User: The target is an AD domain-containing protein from Araneidae.

Target sequence: MDTNFDVTLKYVAHLLKYVQVSTHSEMIYEGWLKDIDPLSGNLLLVNFEDSDSKSEPVILVQGHDCESVEVLREDETMKNSIQYFFNKEGLERLKSSTKAVIEYKKRLLSWLEQNRLEIEESEDKIIVCNSVTIHPPYTIEDCISNNGRVLVMTKNLISSMPATSEEAADSD

Starting minibinder: SERRFRLQIPDELFEENALWKRILRFLRENFSSSEFSVETELIRQASSPDRRYVTVTFTLTPKALEEVLKIV

Backbone model:
Amino acid sequence: MDTNFDVTLKYVAHLLKYVQVSTHSEMIYEGWLKDIDPLSGNLLLVNFEDSDSKSEPVILVQGHDCESVEVLREDETMKNSIQYFFNKEGLERLKSSTKAVIEYKKRLLSWLEQNRLEIEESEDKIIVCNSVTIHPPYTIEDCISNNGRVLVMTKNLISSMPATSEEAADSD
Amino acid sequence: SERRFRLQIPDELFEENALWKRILRFLRENFSSSEFSVETELIRQASSPDRRYVTVTFTLTPKALEEVLKIV
């Protein structure tokens, strides 16, 4: 009497929770339950290492092999991570740790100091004149402020920064 | 950016498993060879040394993964 639809009804409450799946073939899987296919009963599990969700495979457990699904833990913040893992528009959001962005940030900080602006770094953000916040990857479109005049000034200053440094070796 | 999609199949059932072959056929019919690859690896688990599994891993573009998820 256990159809694929019945498996879906049984475990729908486990969606987006960290589960252990036991199988009739005696394999055991762990992961965040991303989806259950109501036709096949197949389960999709995703796993994340801390900040690198792209390196972990999506695991498919065949529905006919699924014996039980037990919730091990819940974490509401993981729902967002799962969404980003599969969201095409959000997949390229973390650019603060690439080497190119790190080098650009260094040049930007040096340029702003050269122009004698008050600068503070908070996590991966740059705060200018206690007013403008510059988010990774630190383009003029990543500047946010409630003070429109300081915002325009900051954007103009960034736009006036010298092109790729002539003293730095050209990679090509 | 590339994505991974994985199935683990007991070694004794690998030859008769149709699902990964259906996924591979789907990929060959709908995507160019530069948009996906497949690797298989025989794995022995430390906790159950007598048990062997074949891990089938597809490396896919995000679009290919999206389409595969519709057929599994």
């Amino acid at each position: 009497m256990d159809t694929n639809f019945d498996v879906t009804l049984k475990y729908v409450a486990h969606l987006l929770k960290y589960v252990q799946v036991s199988t009739h073939s005696e394999m055991i899987y762990e992961g965040w339950l991303k989806d259950i296919d109501p036709l096949s009963g197949n389960l999709l599990l995703v796993n994340f290492e801390d900040s690198d969700s792209k390196s972990e495979p999506v695991i498919l457990v065949q529905g006919h092999d699924c014996e039980s699904v037990e919730v091990l833990r819940e974490d509401e913040t993981m729902k967002n991570s799962i969404q980003y893992f599969f969201n095409k528009e959000g997949l390229e959001r973390l650019k603060s740790s690439t080497k190119a962005v790190i080098e650009y940030k260094k040049r930007l900080l040096s340029w702003l100091e050269q122009n004698r602006l008050e600068i503070e770094e908070s996590e991966d953000k740059i705060i200018v004149c206690n007013s403008v916040t510059i988010h990774p990857p630190y383009t003029i479109e990543d500047c946010i402020s409630n003070n429109g005049r300081v915002l325009v000034m900051t954007k103009n200053l960034i736009s006036s920064m010298p092109a790729t440094s002539e003293e730095a070796a050209d990679s090509d | 950016s590339e994505r991974r999609f994985r199935l683990q199949i007991p070694d004794e059932l690998f030859e008769e498993n149709a699902l990964w072959k259906r996924i591979l056929r789907f990929l060959r019919e709908n995507f160019s060879s530069s948009e996906f690859s497949v690797e298989t690896e025989l794995i022995r688990q430390a906790s159950s040394p007598d048990r062997r599994y074949v891990t089938v891993t597809f490396t896919l573009t995000p679009k290919a993964l999206e389409e595969v998820l519709k057929i599994v």

Every structure and binding outcome here is computed, and nothing has been measured. What happens when the binder's Arg3, in the first strand, goes to Phe?

Reply: Arg3 has no contacts to describe, because the starting design cannot be placed reliably on the target. The candidate scores below it. Its placement is just as uncertain, so no contact explains the drop, and the start remains the working design.

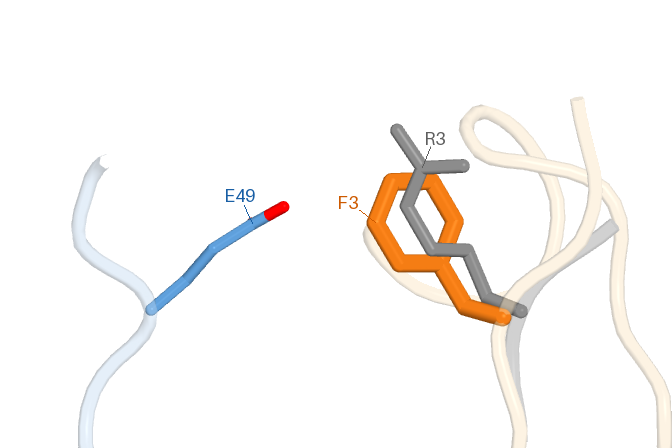
Arg3 to Phe near target Glu49, with the old binder laid onto the new pose; in close-ups the old side chain is gray, the new one orange and target residues blue. The close-ups each come from a single predicted structure, whose polar contacts are dashed; the description keeps to bonds found in a majority of the models.

User: How about Leu65 to Phe, in the binder's third helix?

Reply: Leu65 has no known partners either. Predicted affinity falls with Phe, and the complex stays unresolved. The ring may be too bulky for this spot, though that is only a guess.

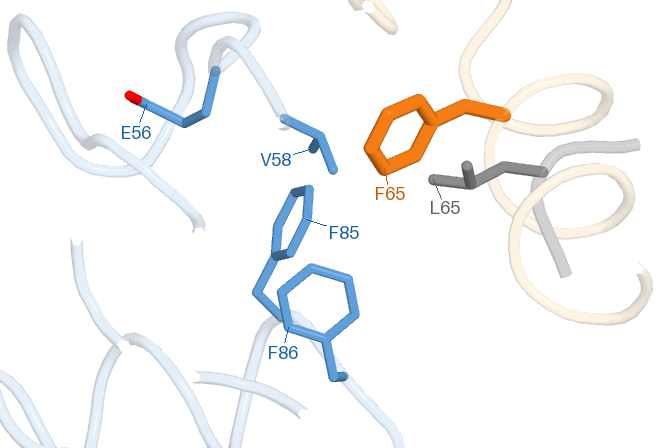
Leu65 to Phe, with target Glu56, Val58, Phe85 and Phe86.

User: And Leu69 to Gln, one turn along that helix?

Reply: What Leu69 touches is likewise unclear, and the predicted effect is negative. No dependable binding mode emerges. A polar amide in place of a hydrophobic side chain could cost packing, within the binder or against the target.

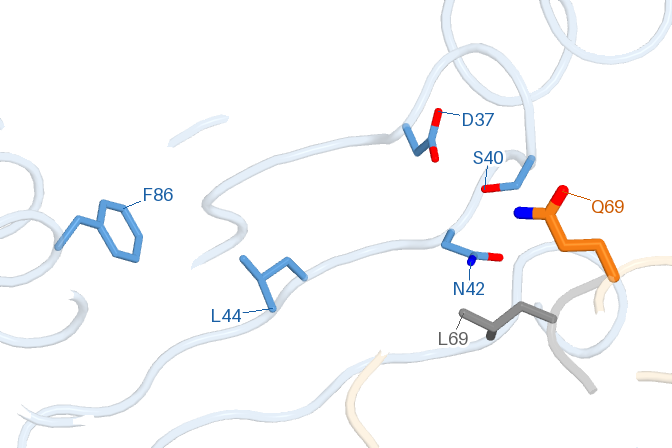
Leu69 to Gln, with target Asp37, Ser40, Asn42, Leu44 and Phe86.

User: What does Phe5 to Ser do in the first strand?

Reply: Phe5 cannot be assigned contacts in the starting design. The candidate scores lower and also lacks a settled position. Ser removes a large nonpolar surface, which may be what the design misses.

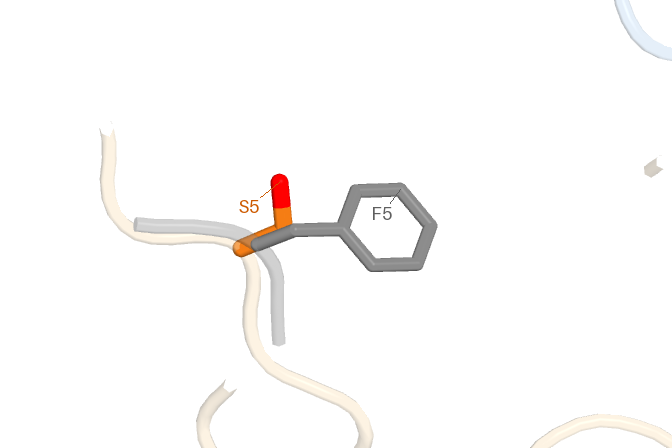
Phe5 to Ser, with the old binder laid onto the new pose and no target residue near enough to draw.

User: What about Glu66 to Ser, in the third helix?

Reply: Glu66 has no identifiable partner. Predicted affinity is about the same after the swap, and Ser66 makes no lasting contact with the target. The working design is still the start.

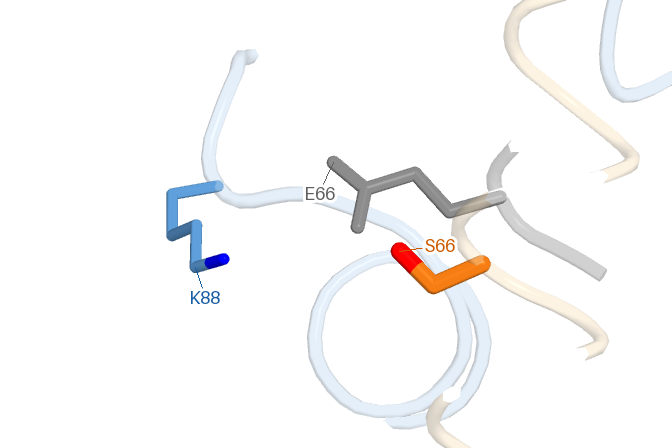
Glu66 to Ser, with target Lys88.

User: Suppose Arg3 goes to Ile, whose branched side chain suits strands.

Reply: Again, Arg3's contacts are undefined. The modelled interaction gets weaker, with no trustworthy placement to show why. Both Phe and Ile do worse than Arg, so a long polar or charged side chain may be preferred here.

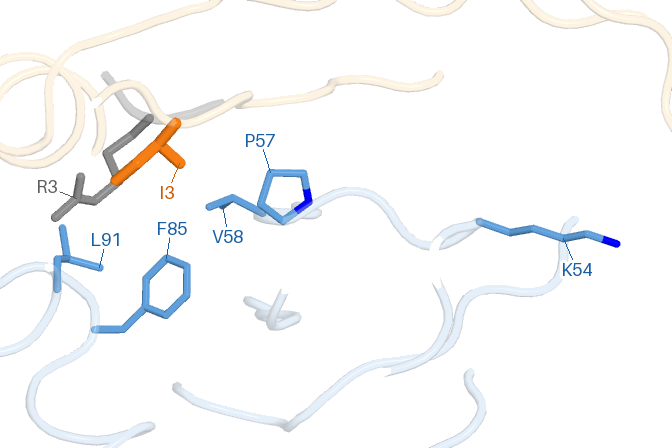
Arg3 to Ile, with target Lys54, Pro57, Val58, Phe85 and Leu91.

User: How does Ser47 to Lys fare, in one of the binder's loops?

Reply: Ser47 has no established contacts. Predicted affinity rises, and this candidate becomes the working design. Lys47 holds no consistent contact with the target, so nothing direct explains the gain. Its positive charge might complement a target that is acidic overall, or it might alter the loop's shape.

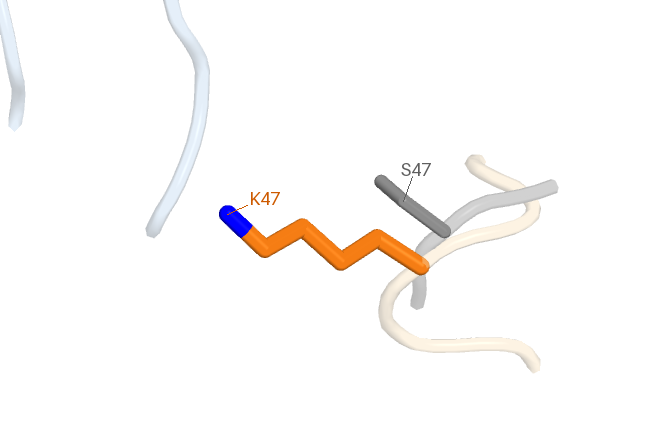
Ser47 to Lys, with the old binder laid onto the new pose and no target residue near enough to draw.

User: On that design, what does Gln8 to Asp do in the first strand?

Reply: Gln8 lies against the target's Tyr29 and hydrogen-bonds to it. With Asp, predicted affinity is much higher, and the swap is carried forward.

Asp8 keeps the hydrogen bond but not the packing. Elsewhere, the binder's Leu19 meets target Gln62, and its Arg51 settles against target Glu26 in a salt bridge, while its Leu65 leaves target Phe85. A carboxylate is a good acceptor for a tyrosine hydroxyl, and the shorter side chain may let the whole binder seat more favorably.

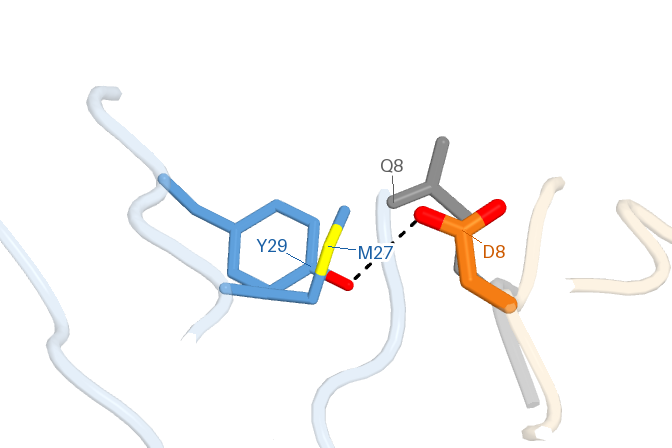
Gln8 to Asp, with target Met27 and Tyr29.

User: The binder's Phe5 now rests on the target's Val58 and Leu60. What if it goes to Trp?

Reply: The candidate scores far below the working design, and the binder no longer has a reliable position. Trp is also aromatic, but its double ring probably does not fit the space over those target side chains.

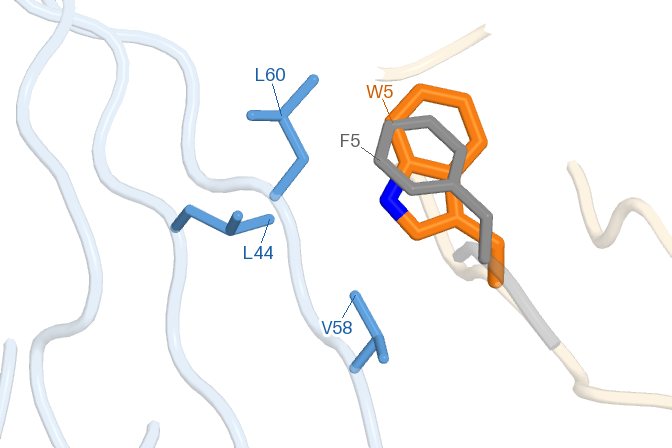
Phe5 to Trp, with target Leu44, Val58 and Leu60.

User: What about Val72 to Leu, at the binder's C-terminus?

Reply: Val72 sits against the target's Leu60, and its backbone hydrogen-bonds to target Asn42. Predicted affinity falls with the swap.

Leu72 only grazes target Asp37 and Leu60, and the hydrogen bond is gone. The binder's Tyr53 and Leu65 pick up target Ser25 and Phe86, respectively, but its Leu19 loses target Leu60 and its Arg51 packs less against target Glu26. The longer side chain seems unable to tuck in as Val does.

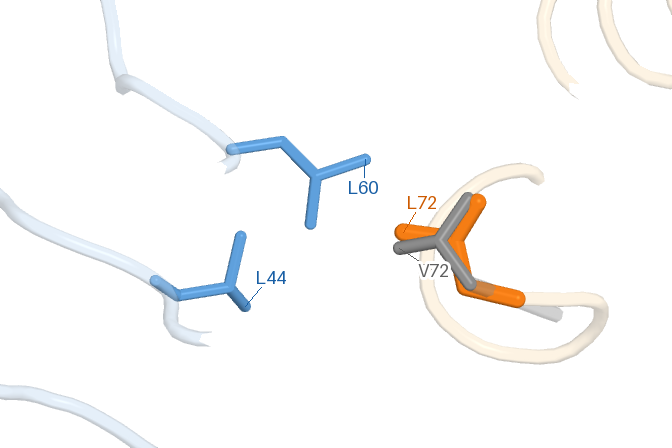
Val72 to Leu, with target Leu44 and Leu60.

User: And Val72 to Asn?

Reply: This replaces the same residue that touches target Leu60 and Asn42. The modelled interaction gets much weaker, and the binder's placement becomes uncertain. An amide is likely a poor partner for a leucine, since it gives up water without gaining hydrogen bonds there.

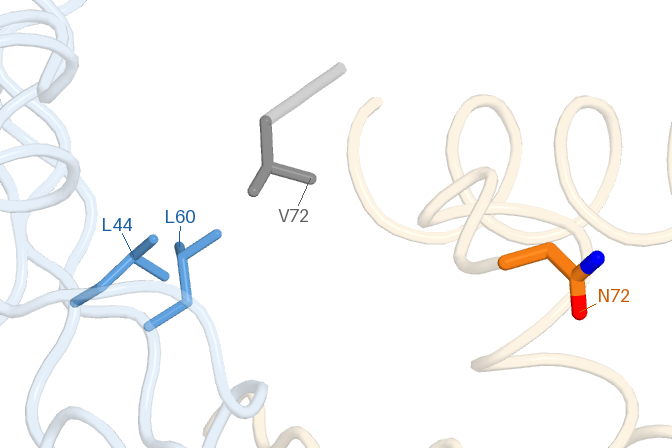
Val72 to Asn, with target Leu44 and Leu60 and the variant laid onto the earlier design's pose.

User: Does Glu66 to Ser behave differently on the current working design?

Reply: Glu66 has no persistent partner on the target, and the predicted effect is again neutral. Ser66 finds no partner either, so this position appears to contribute little to the interface. Glu stays.

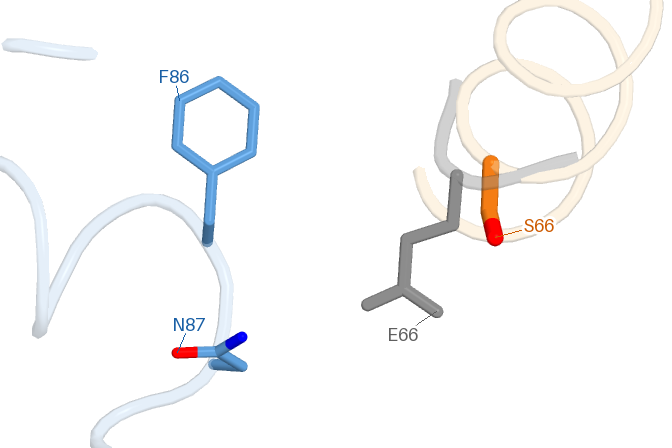
Glu66 to Ser, with target Phe86 and Asn87.

User: What about Val72 to Thr, which has nearly the same shape?

Reply: Val72 still provides the contact with target Leu60 and the backbone bond to target Asn42. Predicted affinity is lower with Thr.

Thr72 keeps the first but loses the second. The binder's Asp8 moves against target Tyr29, while its Leu19 comes away from target Leu60. Taken with Leu and Asn, this suggests the site wants both Val's compact shape and its fully nonpolar surface.

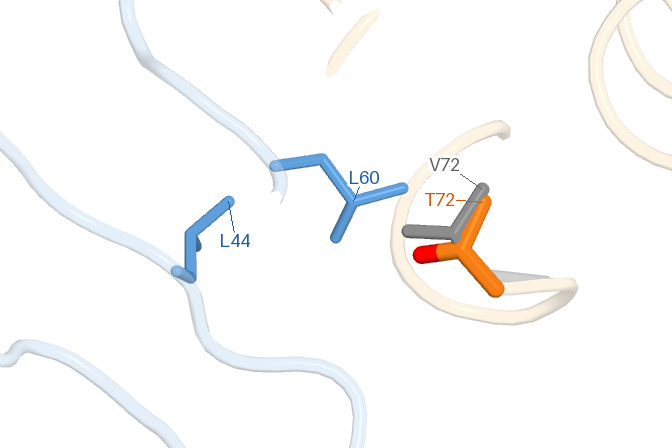
Val72 to Thr, with target Leu44 and Leu60.

User: How does Phe5 to Lys turn out?

Reply: Phe5 covers the target's Val58 and Leu60. Predicted affinity falls steeply, and no convincing complex remains. Burying a charge against that hydrophobic patch is probably too costly.

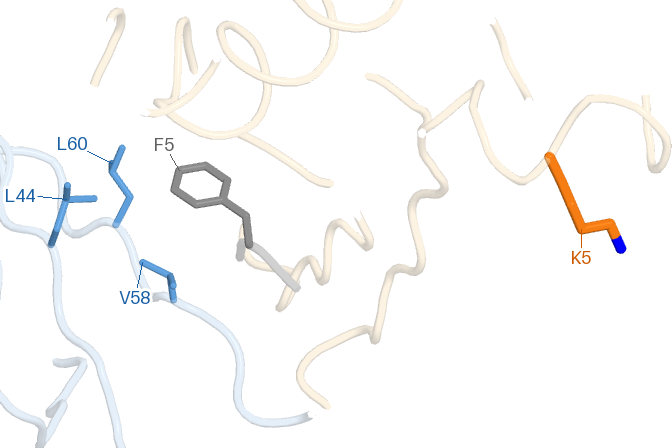
Phe5 to Lys, with target Leu44, Val58 and Leu60 and the variant laid onto the earlier design's pose.

User: And Gln45 to Pro, in a binder loop?

Reply: Gln45 leans on the target's Met27. The candidate scores level with the working design and is not adopted. Pro45 keeps that contact, and the binder's Tyr53 gains one with target Ser25. The loop evidently tolerates a rigid ring, and Gln's amide seems dispensable.

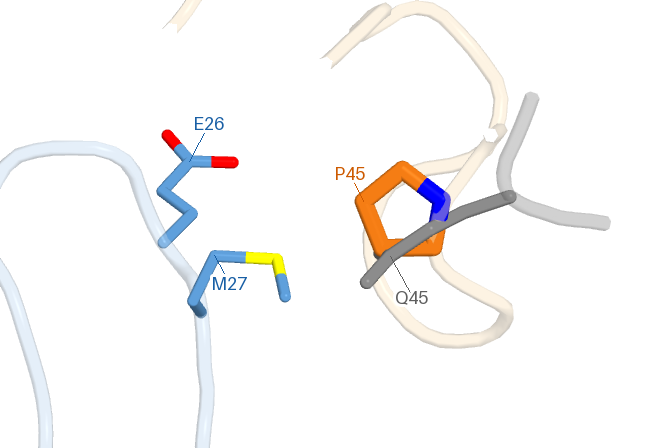
Gln45 to Pro, with target Glu26 and Met27.

User: What happens with Leu19 to Met, in the binder's second helix?

Reply: Leu19 touches the target's Leu60 and Gln62. The modelled interaction gets stronger, and Met19 joins the working design.

Met keeps both partners. The binder's Asp8 and Tyr53 now nestle against target Tyr29 and Ser25, respectively. Meanwhile its Arg3 loses a hydrogen bond to the backbone of target Phe85, and its Arg51 loses the salt bridge to target Glu26. Flexible, unbranched Met may fit this surface more closely, though the contacts alone do not settle the cause.

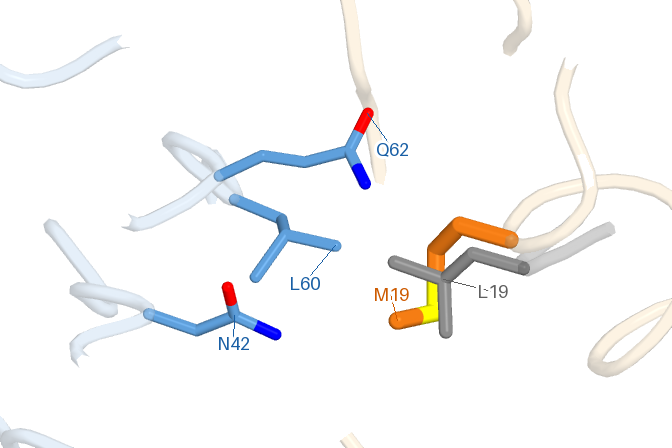
Leu19 to Met, with target Asn42, Leu60 and Gln62.

User: With Met19 in place, what does Phe5 to Leu do?

Reply: Here Phe5 spans the target's Leu44, Val58 and Leu60. Predicted affinity is essentially unchanged, so Phe stays.

Leu5 reaches only target Val58, but the binder's Pro10 meets target Ser25, and the salt bridge from its Arg51 to target Glu26 returns, which may compensate. Alongside Ser, Trp and Lys, this suggests that position 5 needs a hydrophobic side chain of moderate size, not necessarily an aromatic one.

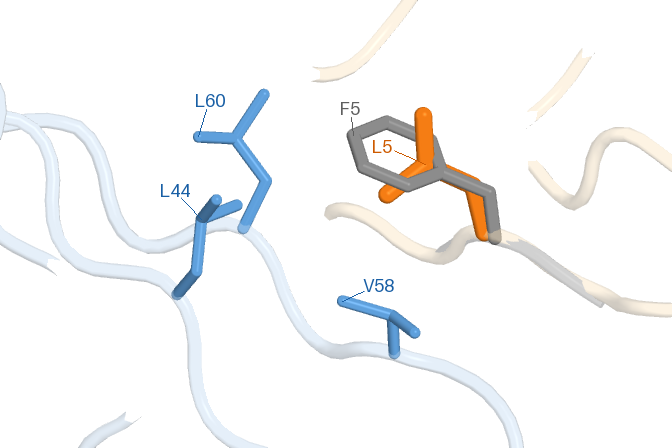
Phe5 to Leu, with target Leu44, Val58 and Leu60.

User: And the binder's Leu42 to Arg, in its second strand?

Reply: Leu42 does not engage the target in any regular way. The candidate scores about the same and is not kept. Arg42 also stays clear of the target, which probably explains why such a different side chain matters so little.

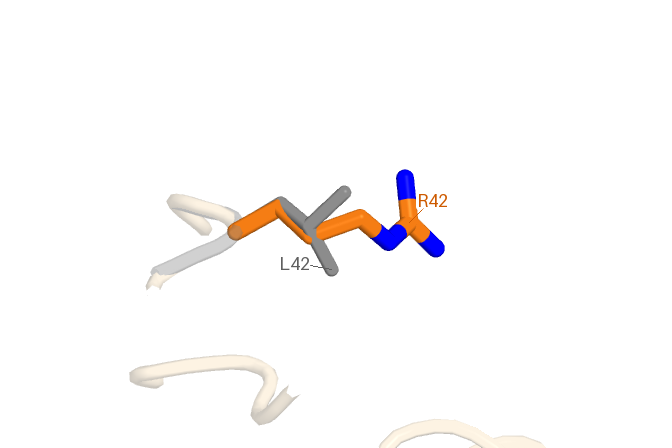
Binder Leu42 to Arg, with no target residue near enough to draw.

User: Which design comes out best overall?

Reply: It is the one carrying Ser47 to Lys, Gln8 to Asp and Leu19 to Met. Its predicted affinity is far higher than the start's, and its interface is modelled with confidence.

Final sequence: SERRFRLDIPDELFEENAMWKRILRFLRENFSSSEFSVETELIRQAKSPDRRYVTVTFTLTPKALEEVLKIV

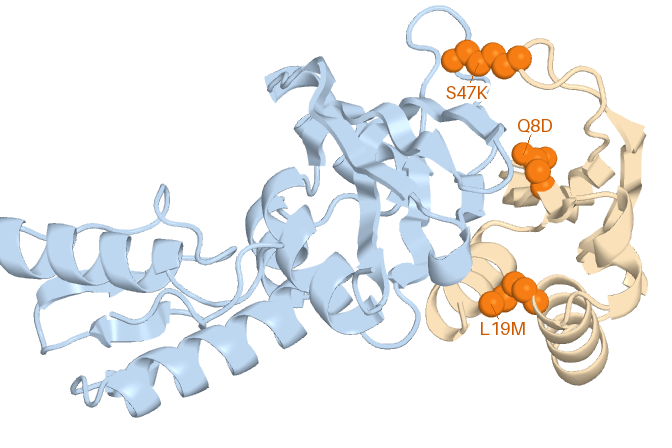
The whole final complex, with the target pale blue, the binder pale orange and the side chains that differ from the start as orange spheres.

User: So what does this target want from a binder?

Reply: The predictions favor a strand that pairs with the target's own, as the binder's Arg4 and Arg6 do through backbone hydrogen bonds to target Val58 and Leu60. Beside it, the target's Leu44, Val58 and Leu60 call for well-fitted hydrophobic cover. That means Phe or Leu at binder position 5, Val at 72 and Met in preference to Leu at 19, supported by the binder's Leu7, Leu65 and Leu69. The last of these also reaches target Phe86, while the binder's Arg3 rests on target Phe85.

Around that core, the predictions favor polar partners. Asp at binder position 8, which gives the largest modelled gain, hydrogen-bonds to target Tyr29. The binder's Asn17 bonds to target Gln62, its Ser48 to target Glu26, and its Tyr53 to the backbone of target Ser25. Lys is preferred to Ser at binder position 47, and in the final model it lies against target Ile28. Binder positions 42, 45 and 66 tolerate the swaps tried.

The predictions argue against Trp, Lys or Ser at position 5, and against a longer or more polar side chain at 72. Phe or Ile at 3, Phe at 65 and Gln at 69 also score lower, though only in designs with no reliable placement, so the reasons there are less certain.